# Side-chain recognition between a minibinder and a Buttiauxella protein

The target was a putative inner membrane protein from Buttiauxella noackiae.

Target sequence: MRFQSDVKHAIKVIGNEIVKSQDSFLVIKKNGQSIDLIQDNQVAFLKKGMITLHRVDDGMLTNYIKAPAIIGLGHVCDSNLNHFIQCETECSMWVVDTKVMFDIFSEKDLWKNAFFIIRKYLYLFLT

Starting binder sequence: MESIEELLEKFKEAFEKGDEEELEKVFDEMINASEDDSGKLKSLLIYVLSVFYKYRRRRRRRRQ

Here is the predicted structure of the unmutated complex.
Amino acid sequence: MRFQSDVKHAIKVIGNEIVKSQDSFLVIKKNGQSIDLIQDNQVAFLKKGMITLHRVDDGMLTNYIKAPAIIGLGHVCDSNLNHFIQCETECSMWVVDTKVMFDIFSEKDLWKNAFFIIRKYLYLFLT
Amino acid sequence: MESIEELLEKFKEAFEKGDEEELEKVFDEMINASEDDSGKLKSLLIYVLSVFYKYRRRRRRRRQ
Repeated sequence: MRFQSDVKHAIKVIGNEIVKSQDSFLVIKKNGQSIDLIQDNQVAFLKKGMITLHRVDDGMLTNYIKAPAIIGLGHVCDSNLNHFIQCETECSMWVVDTKVMFDIFSEKDLWKNAFFIIRKYLYLFLT
Repeated sequence: MESIEELLEKFKEAFEKGDEEELEKVFDEMINASEDDSGKLKSLLIYVLSVFYKYRRRRRRRRQ
């Protein structure tokens, strides 16, 4: 399907740019640890592992995301959103500030790739 | 030919209704309309993100 191919490509391109950035850093999380990208306005390239989304109100599991993925791009990991993220496996990810991510989008002209990623994860937040 | 403003209204209506088929059409139209203009695509993305924030704030506030 064309849409899934575009998203897979976008994750690859944006993930590569995150890893290459001198402002990025690697984070390793164990099974059961929470990821708090929201408070720090951060975006992550989830390179290995699986995370789950949980409603803040009752902690109920609402969805899961497997690597490779881009998380925290304005809707998945915002602390003002009604979800939080927990690792279901050992996870490795490269983290950048959202401001740096947007600078990369501008500098490398990746807005279309970012759009495909947002489009993919839109549905996760309608429930 | 639809303007940016028309596309944004279509997006907002489809998103609020949860109309997945229309959302897919609107996203395709947004991409096609901005293919040669990265500034335009950035503007559309920022609007889409703003709708997400407003939707999430409304759900959070309903308990207050």

All structures and binding effects described here were calculated, and none was measured.

## The binder's helices opposite target Trp111, Phe115 and Phe125

The first binder mutant, p.Leu41Ala/p.Leu45Tyr/p.Tyr55Pro/p.Arg63Lys, left predicted binding essentially unchanged. In the starting design, Leu41 and Leu45 both lay against target Trp111 and Phe115, Tyr55 grazed target Phe125, and Arg63 had no stable partner. The mutant could not be placed reliably on the target, so contacts did not explain the result. The starting design remained the incumbent, the best design so far and the parent of the next mutant.

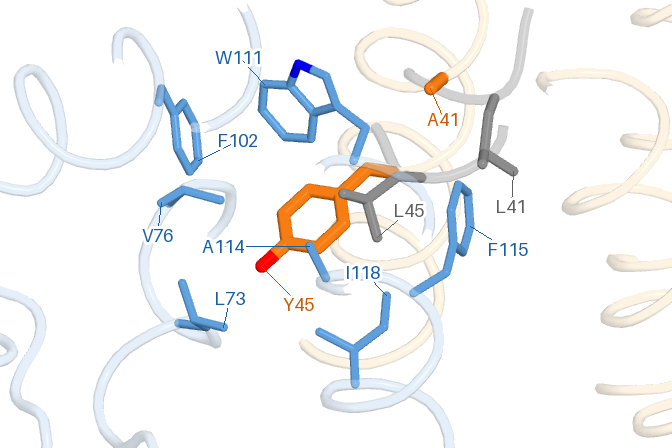
Binder p.Leu45Tyr and p.Leu41Ala near target Trp111, Phe115 and Ile118, with old side chains gray, new ones orange and target residues blue. Only one of the repeated predictions is pictured each time, with dashes for its possible hydrogen bonds; some don't hold up in repeat predictions, and the text doesn't count them.

The mutant p.Phe27Glu/p.Leu49Val/p.Phe52Ile was disfavored by the calculation. Binder Phe27 had covered target Phe115, Arg119 and Leu122, while binder Leu49 and Phe52 shared target Ile118. No dependable pose emerged. Putting a carboxylate on a largely nonpolar surface and shrinking two hydrophobic side chains probably cost packing, though the effects could not be separated.

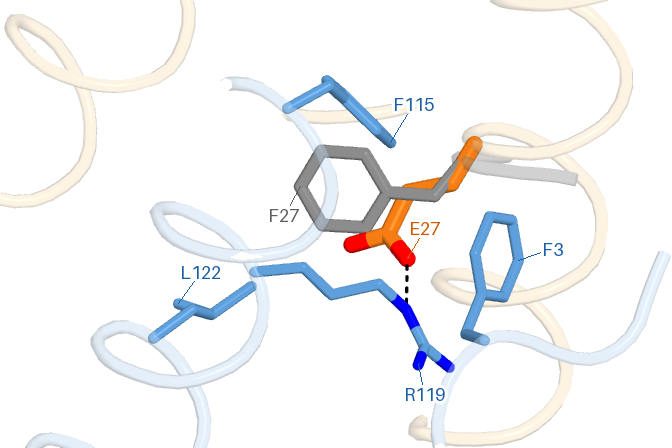
Binder p.Phe27Glu beside target Phe115, Arg119 and Leu122.

With p.Leu45Val alone, predicted binding was greatly improved. Valine kept leucine's contacts with target Trp111, Phe115 and Ile118 and added Ala114. Nearby, binder Asp36 formed a salt bridge with target Lys112, Ser38 hydrogen-bonded to target Asp109, and Ile46 reached target Phe102, although Leu41 lost target Phe115. The shorter side chain apparently let helix 3 settle more closely. This mutant became the incumbent.

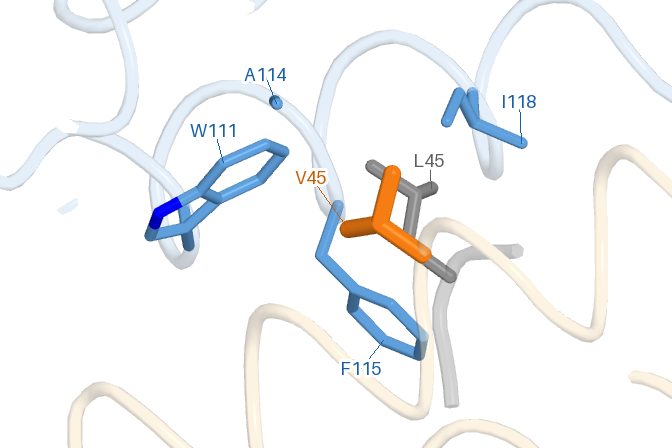
Binder p.Leu45Val among target Trp111, Ala114, Phe115 and Ile118.

Predicted binding was about the same after p.Arg60Trp. The arginine had rested on target Leu81, whereas the indole lay against target Phe125 and Leu126. Exchanging one peripheral contact patch for another seemed to bring no net benefit, and the substitution was not kept.

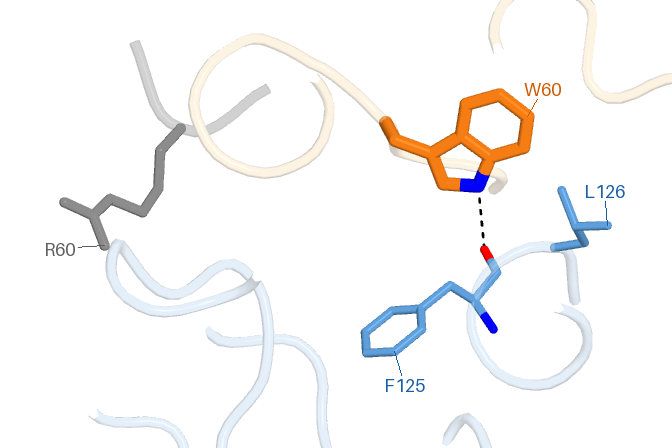
Binder p.Arg60Trp by target Phe125 and Leu126, with the old binder laid onto the new pose.

The substitution p.Val45Thr was computed to be strongly unfavorable. Threonine retained target Phe115 but lost Trp111, Ala114 and Ile118, and the salt bridge from binder Asp36 disappeared. Threonine has nearly the shape of valine, with a hydroxyl in place of a methyl, so the penalty probably came from putting a polar group in a nonpolar site.

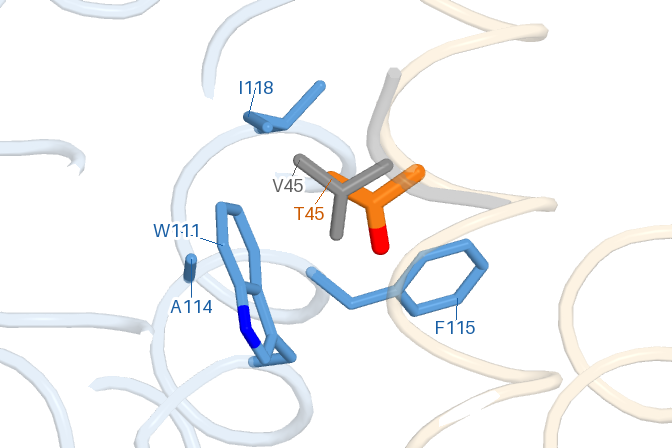
Binder p.Val45Thr among target Trp111, Ala114, Phe115 and Ile118.

For p.Glu24Asp/p.Ser38Asn/p.Val45Pro/p.Arg56Leu, predicted binding was sharply reduced. In the incumbent, Glu24 and Ser38 had hydrogen-bonded to target Tyr123 and Asp109, respectively, and Arg56 had touched target Leu81. The mutant's placement was too uncertain to assign contacts. Proline lacks the amide hydrogen that a helix uses and may have distorted helix 3 at the Val45 site, but it was not tested alone.

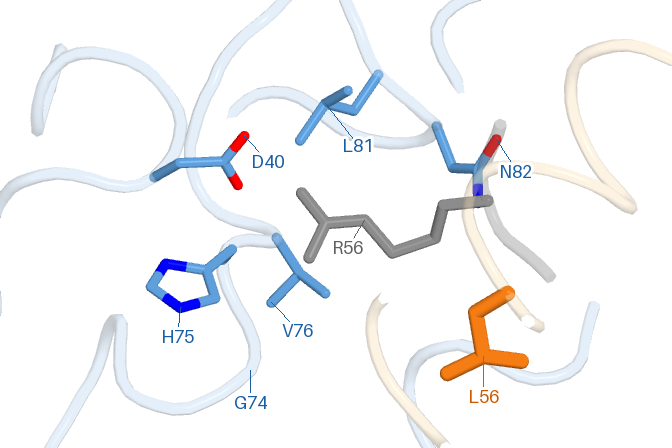
Binder p.Arg56Leu near target His75, Leu81 and Asn82, with the mutant laid onto the earlier design's pose.

## The target surface from Phe102 to Tyr123

The calculation strongly disfavored p.Phe15Glu/p.Leu23Phe/p.Glu24Ser/p.Ile31Tyr. Binder Phe23 added target Leu126, and Tyr31 added a hydrogen bond to target Lys112. However, Glu15 gave up phenylalanine's packing against target Leu122 and Leu126, and Ser24 lost the hydrogen bond to target Tyr123. These losses plausibly outweighed what the new aromatic rings supplied.

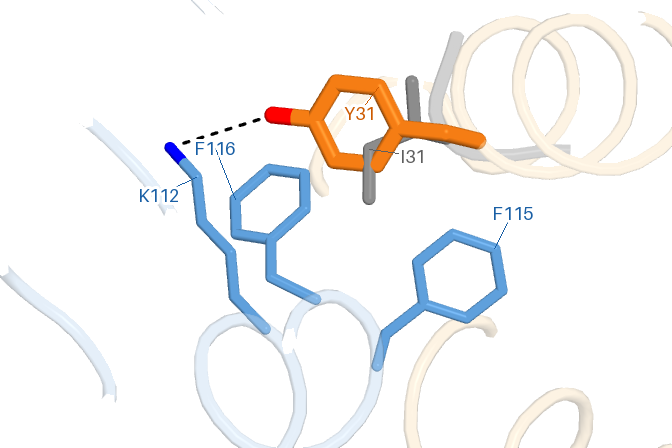
Binder p.Ile31Tyr against target Lys112, Phe115 and Phe116.

On its own, p.Ile31Leu left predicted binding effectively unchanged. Both isomers met target Lys112, Phe115 and Phe116, suggesting that this site was indifferent to where the side chain branched. The incumbent was retained.

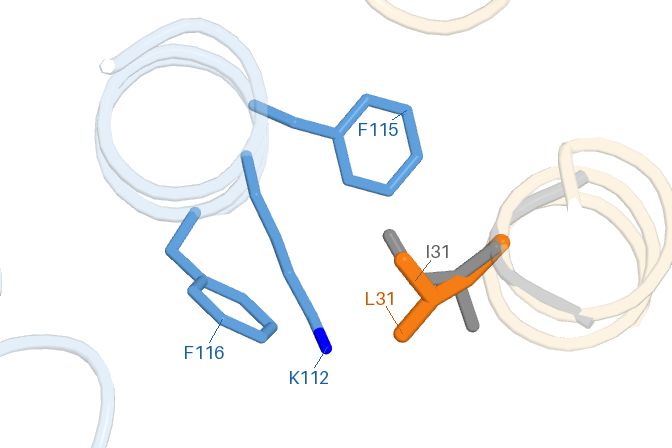
Binder p.Ile31Leu against target Lys112, Phe115 and Phe116.

The combination p.Ile31Leu/p.Lys42Arg/p.Leu44Met/p.Leu49Ile was computed to be favorable. Binder Leu31 kept the same partners, Arg42 stayed on target Trp111, and Met44 gave up target Phe115. Binder Ile49 held target Phe102 and exchanged target Ile118 for Leu73, while binder Val48 took over the Ile118 contact. Since p.Ile31Leu had been neutral alone, repacking along helix 3 was the likelier source of the gain. All four substitutions passed into the new incumbent.

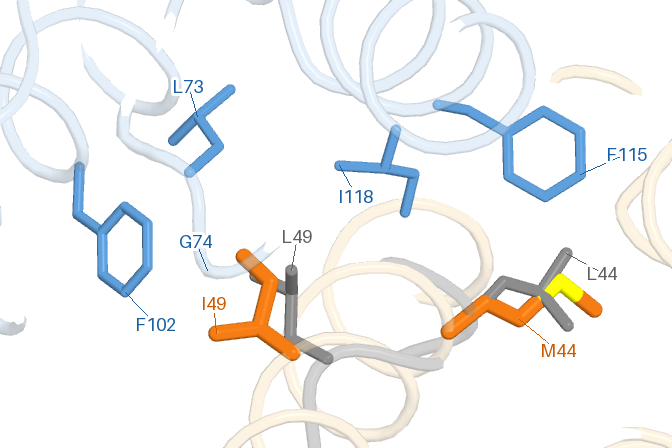
Binder p.Leu49Ile and p.Leu44Met with target Leu73, Phe102, Phe115 and Ile118.

Predicted binding was greatly reduced by p.Val45Met. Like the original leucine, methionine touched target Trp111, Phe115 and Ile118 but missed Ala114. The binder shifted, separating its Met30 from target Phe115 and its Leu31 from target Lys112 and Phe116. A longer side chain here seemed to prop the neighboring helix away from the target.

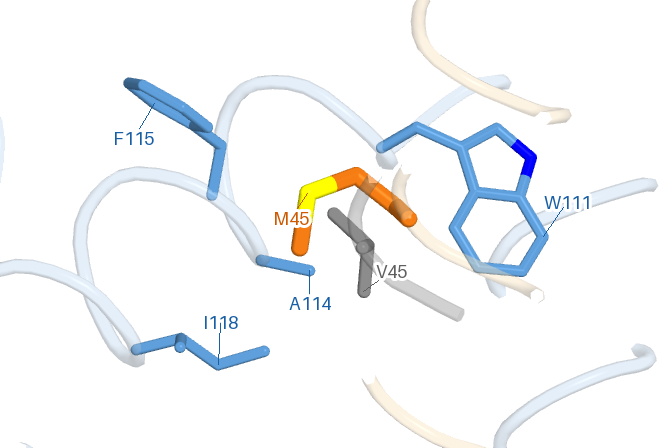
Binder p.Val45Met among target Trp111, Ala114, Phe115 and Ile118.

The mutant p.Phe15Ala/p.Glu20Asp/p.Arg42Val/p.Ile49Tyr was computed to be highly unfavorable. Binder Ala15 lost target Leu122, Phe125 and Leu126, Asp20 scarcely reached target Tyr123, and Val42 stayed on target Trp111. Binder Tyr49 met target Gly74 and Leu122 instead of Leu73 and Phe102. The pose moved, breaking the polar links of binder Asp36 and Ser38, perhaps because the ring did not fit where isoleucine had sat.

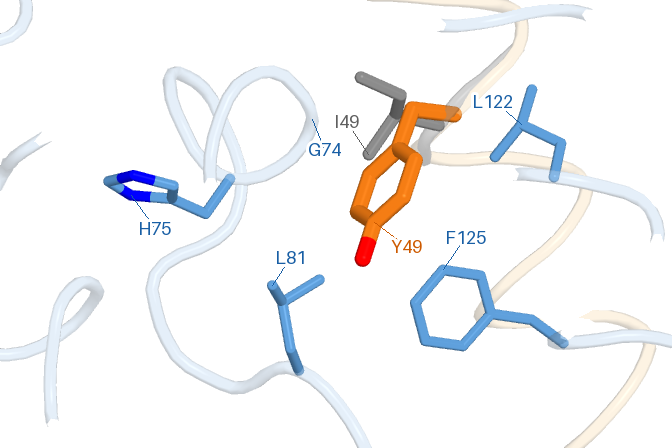
Binder p.Ile49Tyr near target Gly74, His75 and Leu122, with the old binder laid onto the new pose.

With p.Phe15Met/p.Glu24Gln/p.Leu41Ala/p.Arg60Asn, predicted binding was much reduced. Binder Gln24 kept neither glutamate's salt bridge to target Arg119 nor its hydrogen bond to target Tyr123. Binder Ala41 held target Trp111 but lost Lys112, Met15 only brushed target Phe125, and position 60 remained marginal. The missing charge at 24 and the truncation at 41 were both plausible causes.

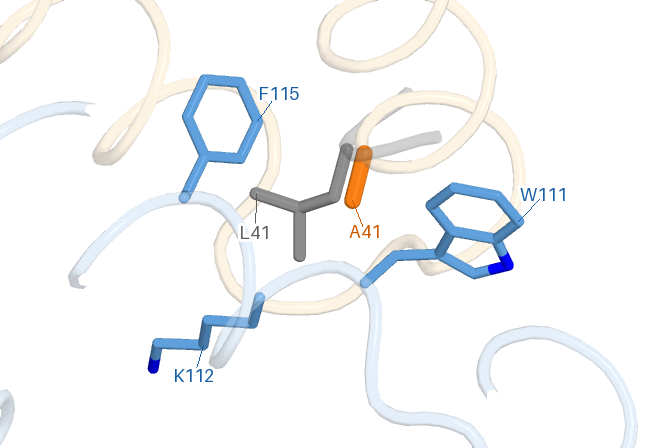
Binder p.Leu41Ala beside target Trp111, Lys112 and Phe115.

## The target's His75 loop and the flanks of the helical site

The single substitution p.Phe52Lys was disfavored by the calculation. The phenyl ring had bridged target Gly74 and His75 in a loop and target Leu122 in a helix. Lysine found no lasting partner, the binder changed position, and its Asp36 salt bridge was lost. A flexible, charged chain appeared to be a poor replacement for a broad nonpolar face.

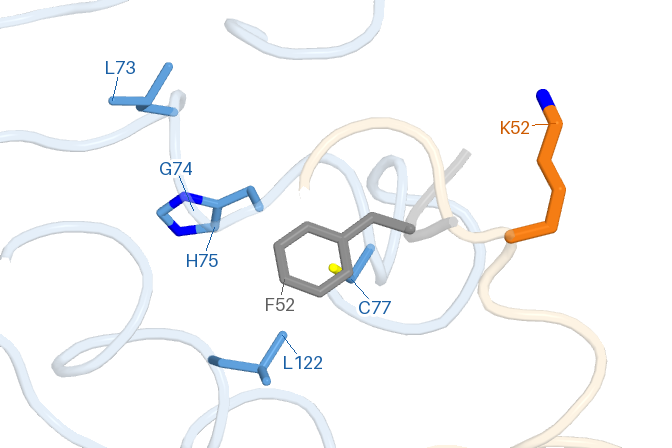
Binder p.Phe52Lys near target Gly74, His75 and Leu122.

For p.Phe15Leu/p.Glu35Gly/p.Leu41Met, predicted binding was improved. Binder Met41 kept target Trp111 and Lys112 and also reached Phe115. Binder Leu15 only skimmed target Leu122 and Leu126, but binder Phe52 picked up the Leu126 contact. Loop position 35 had no stable partner before or after. Methionine's reach or glycine's backbone freedom may have helped, although neither was isolated. The mutant became the incumbent.

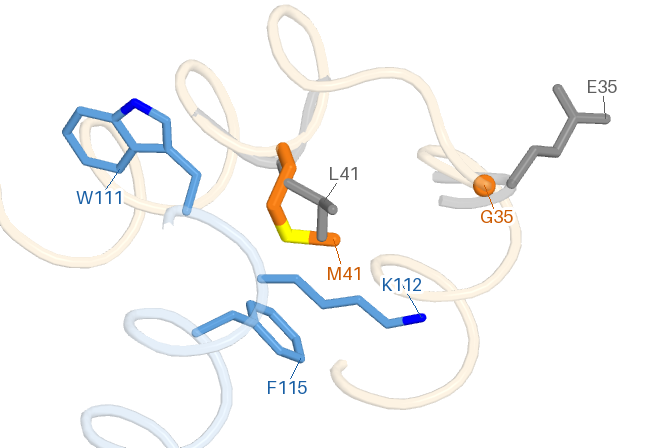
Binder p.Leu41Met and p.Glu35Gly with target Trp111, Lys112 and Phe115.

After p.Arg56Leu, predicted binding was practically unchanged. Leucine preserved the packing against target Leu81 but lost arginine's hydrogen bonds to target Asn82 and the Val76 backbone. Such bonds compete with water and may have contributed little overall. The incumbent kept Arg56.

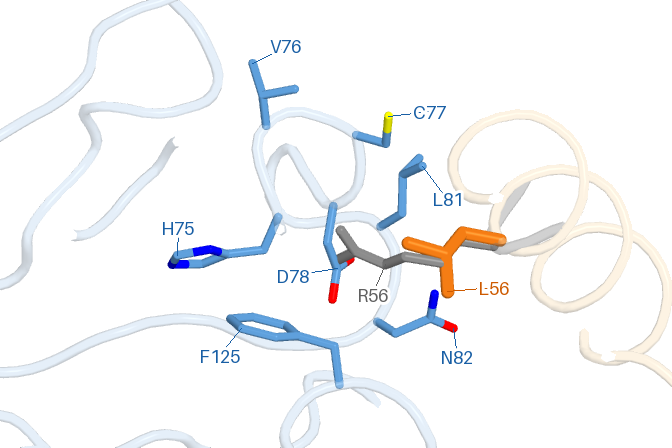
Binder p.Arg56Leu beside target Val76, Leu81 and Asn82.

The mutant p.Glu20Lys/p.Glu24Lys/p.Ser38Val/p.Arg57Glu was heavily disfavored by the calculation. Binder Lys20 still lay on target Tyr123, but Lys24 lost both that residue and target Arg119. Binder Val38 touched target Asp109 without serine's hydrogen bond, and Glu57 left target Leu81. Reversing the charge opposite Arg119 was a likely contributor among several.

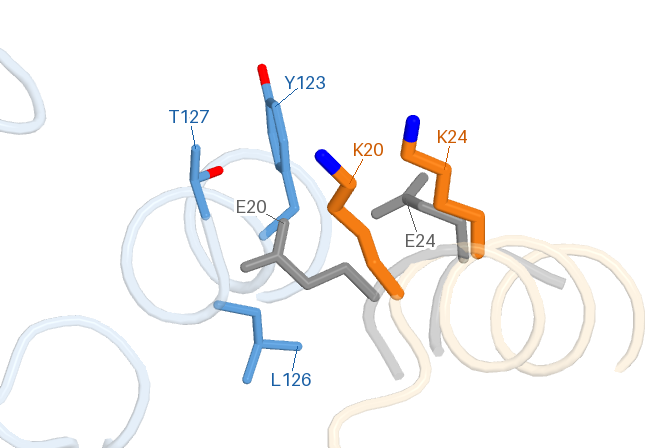
Binder p.Glu20Lys and p.Glu24Lys near target Tyr123, Leu126 and Thr127, with the old binder laid onto the new pose.

Predicted binding was steeply reduced for p.Lys12Ala/p.Leu23Ala/p.Phe27Leu. Binder position 12 had no persistent contact in either form. Binder Leu23 and Phe27 had both pressed against target Tyr123, and neither replacement did, although Leu27 kept target Phe115 and Arg119. Binder Glu24 also lost its hold on that tyrosine, suggesting that the bulky neighbors had supported its hydrogen bond.

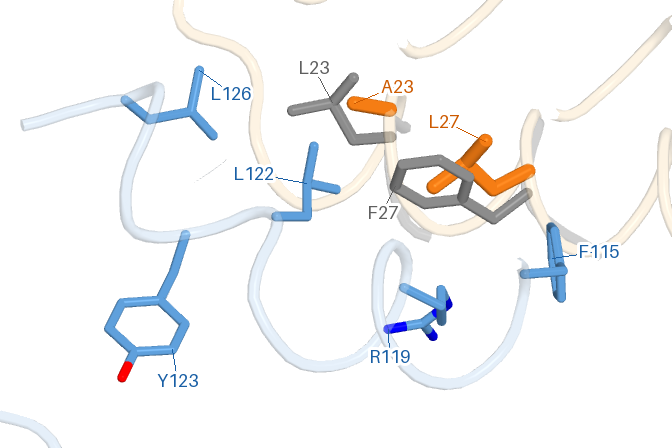
Binder p.Phe27Leu and p.Leu23Ala opposite target Phe115, Arg119, Leu122 and Tyr123.

The set p.Glu24Gln/p.Met41Phe/p.Arg56Phe/p.Arg60Glu was computed to be unfavorable. Binder Phe41 kept methionine's partners, and Phe56 spread over target His75, Leu81, Asn82, Phe125 and Leu126. However, binder Gln24 made only a hydrogen bond to target Arg119 and lost Tyr123, while Glu60 forfeited a salt bridge to target Asp57. The wider aromatic packing apparently did not repay the lost charge pairs.

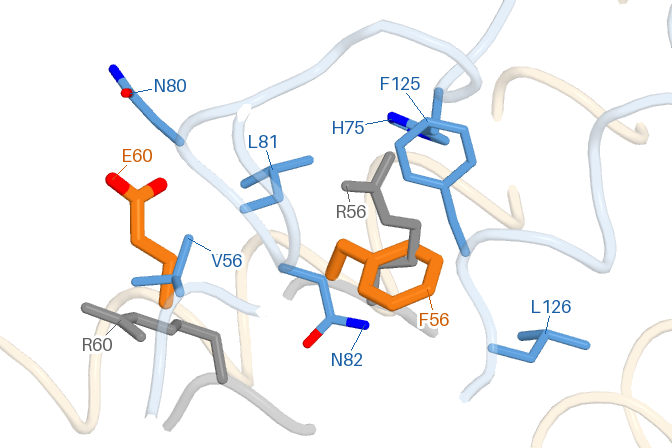
Binder p.Arg56Phe and p.Arg60Glu near target His75, Asn80, Leu81 and Phe125.

The calculation disfavored p.Phe11Tyr/p.Glu24Asp/p.Arg42Tyr/p.Phe52Tyr. Binder Tyr11 and Tyr42 stayed on target Leu122 and Trp111, respectively, and Asp24 still bonded to target Arg119 and Tyr123. The clearest change was at binder Tyr52, which kept target Leu122 but lost His75, Phe125 and Leu126. Its hydroxyl may have been hard to accommodate, though the other substitutions could have contributed.

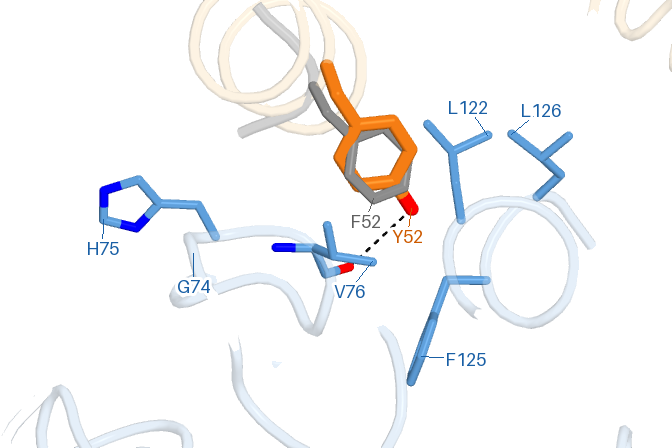
Binder p.Phe52Tyr among target His75, Leu122, Phe125 and Leu126.

## The interface as a whole

The best design overall was p.Phe15Leu/p.Ile31Leu/p.Glu35Gly/p.Leu41Met/p.Lys42Arg/p.Leu44Met/p.Leu45Val/p.Leu49Ile. Its predicted binding was greatly improved over the start, and its interface was modelled with confidence.

Final binder sequence: MESIEELLEKFKEALEKGDEEELEKVFDEMLNASGDDSGKMRSMVIYVISVFYKYRRRRRRRRQ

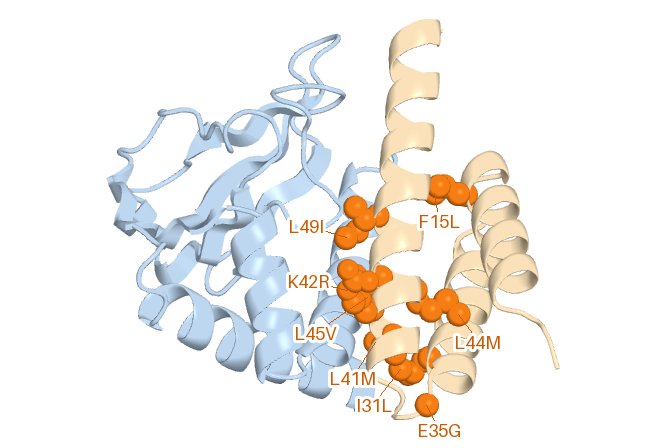
The final complex, with the target pale blue, the binder pale orange and side chains that differ from the start as orange spheres.

The predictions favored a closely fitted hydrophobic core over target Trp111, Phe115 and Ile118. The clearest preference was for a compact, nonpolar side chain at binder position 45, where valine far surpassed leucine, methionine and threonine. Around it, position 31 accepted leucine or isoleucine, while Met41 and Ile49 were favored as parts of combinations. Phenylalanine was preferred at binder position 52, between target His75 and Leu122, and probably at 27, across target Phe115, Arg119 and Tyr123.

Among polar contacts, the predictions favored keeping binder Glu24 opposite target Arg119 and Tyr123: every mutant that replaced it fared worse, although none changed it alone. Binder positions 56 and 60 each tolerated a hydrophobic replacement without gain. The calculations argued against extra length or polarity at 45 and lysine at 52. Less directly, they also argued against proline at 45, tyrosine at 49 or 52, smaller side chains at 23 and 27, and charge reversals opposite target Arg119 or Asp57.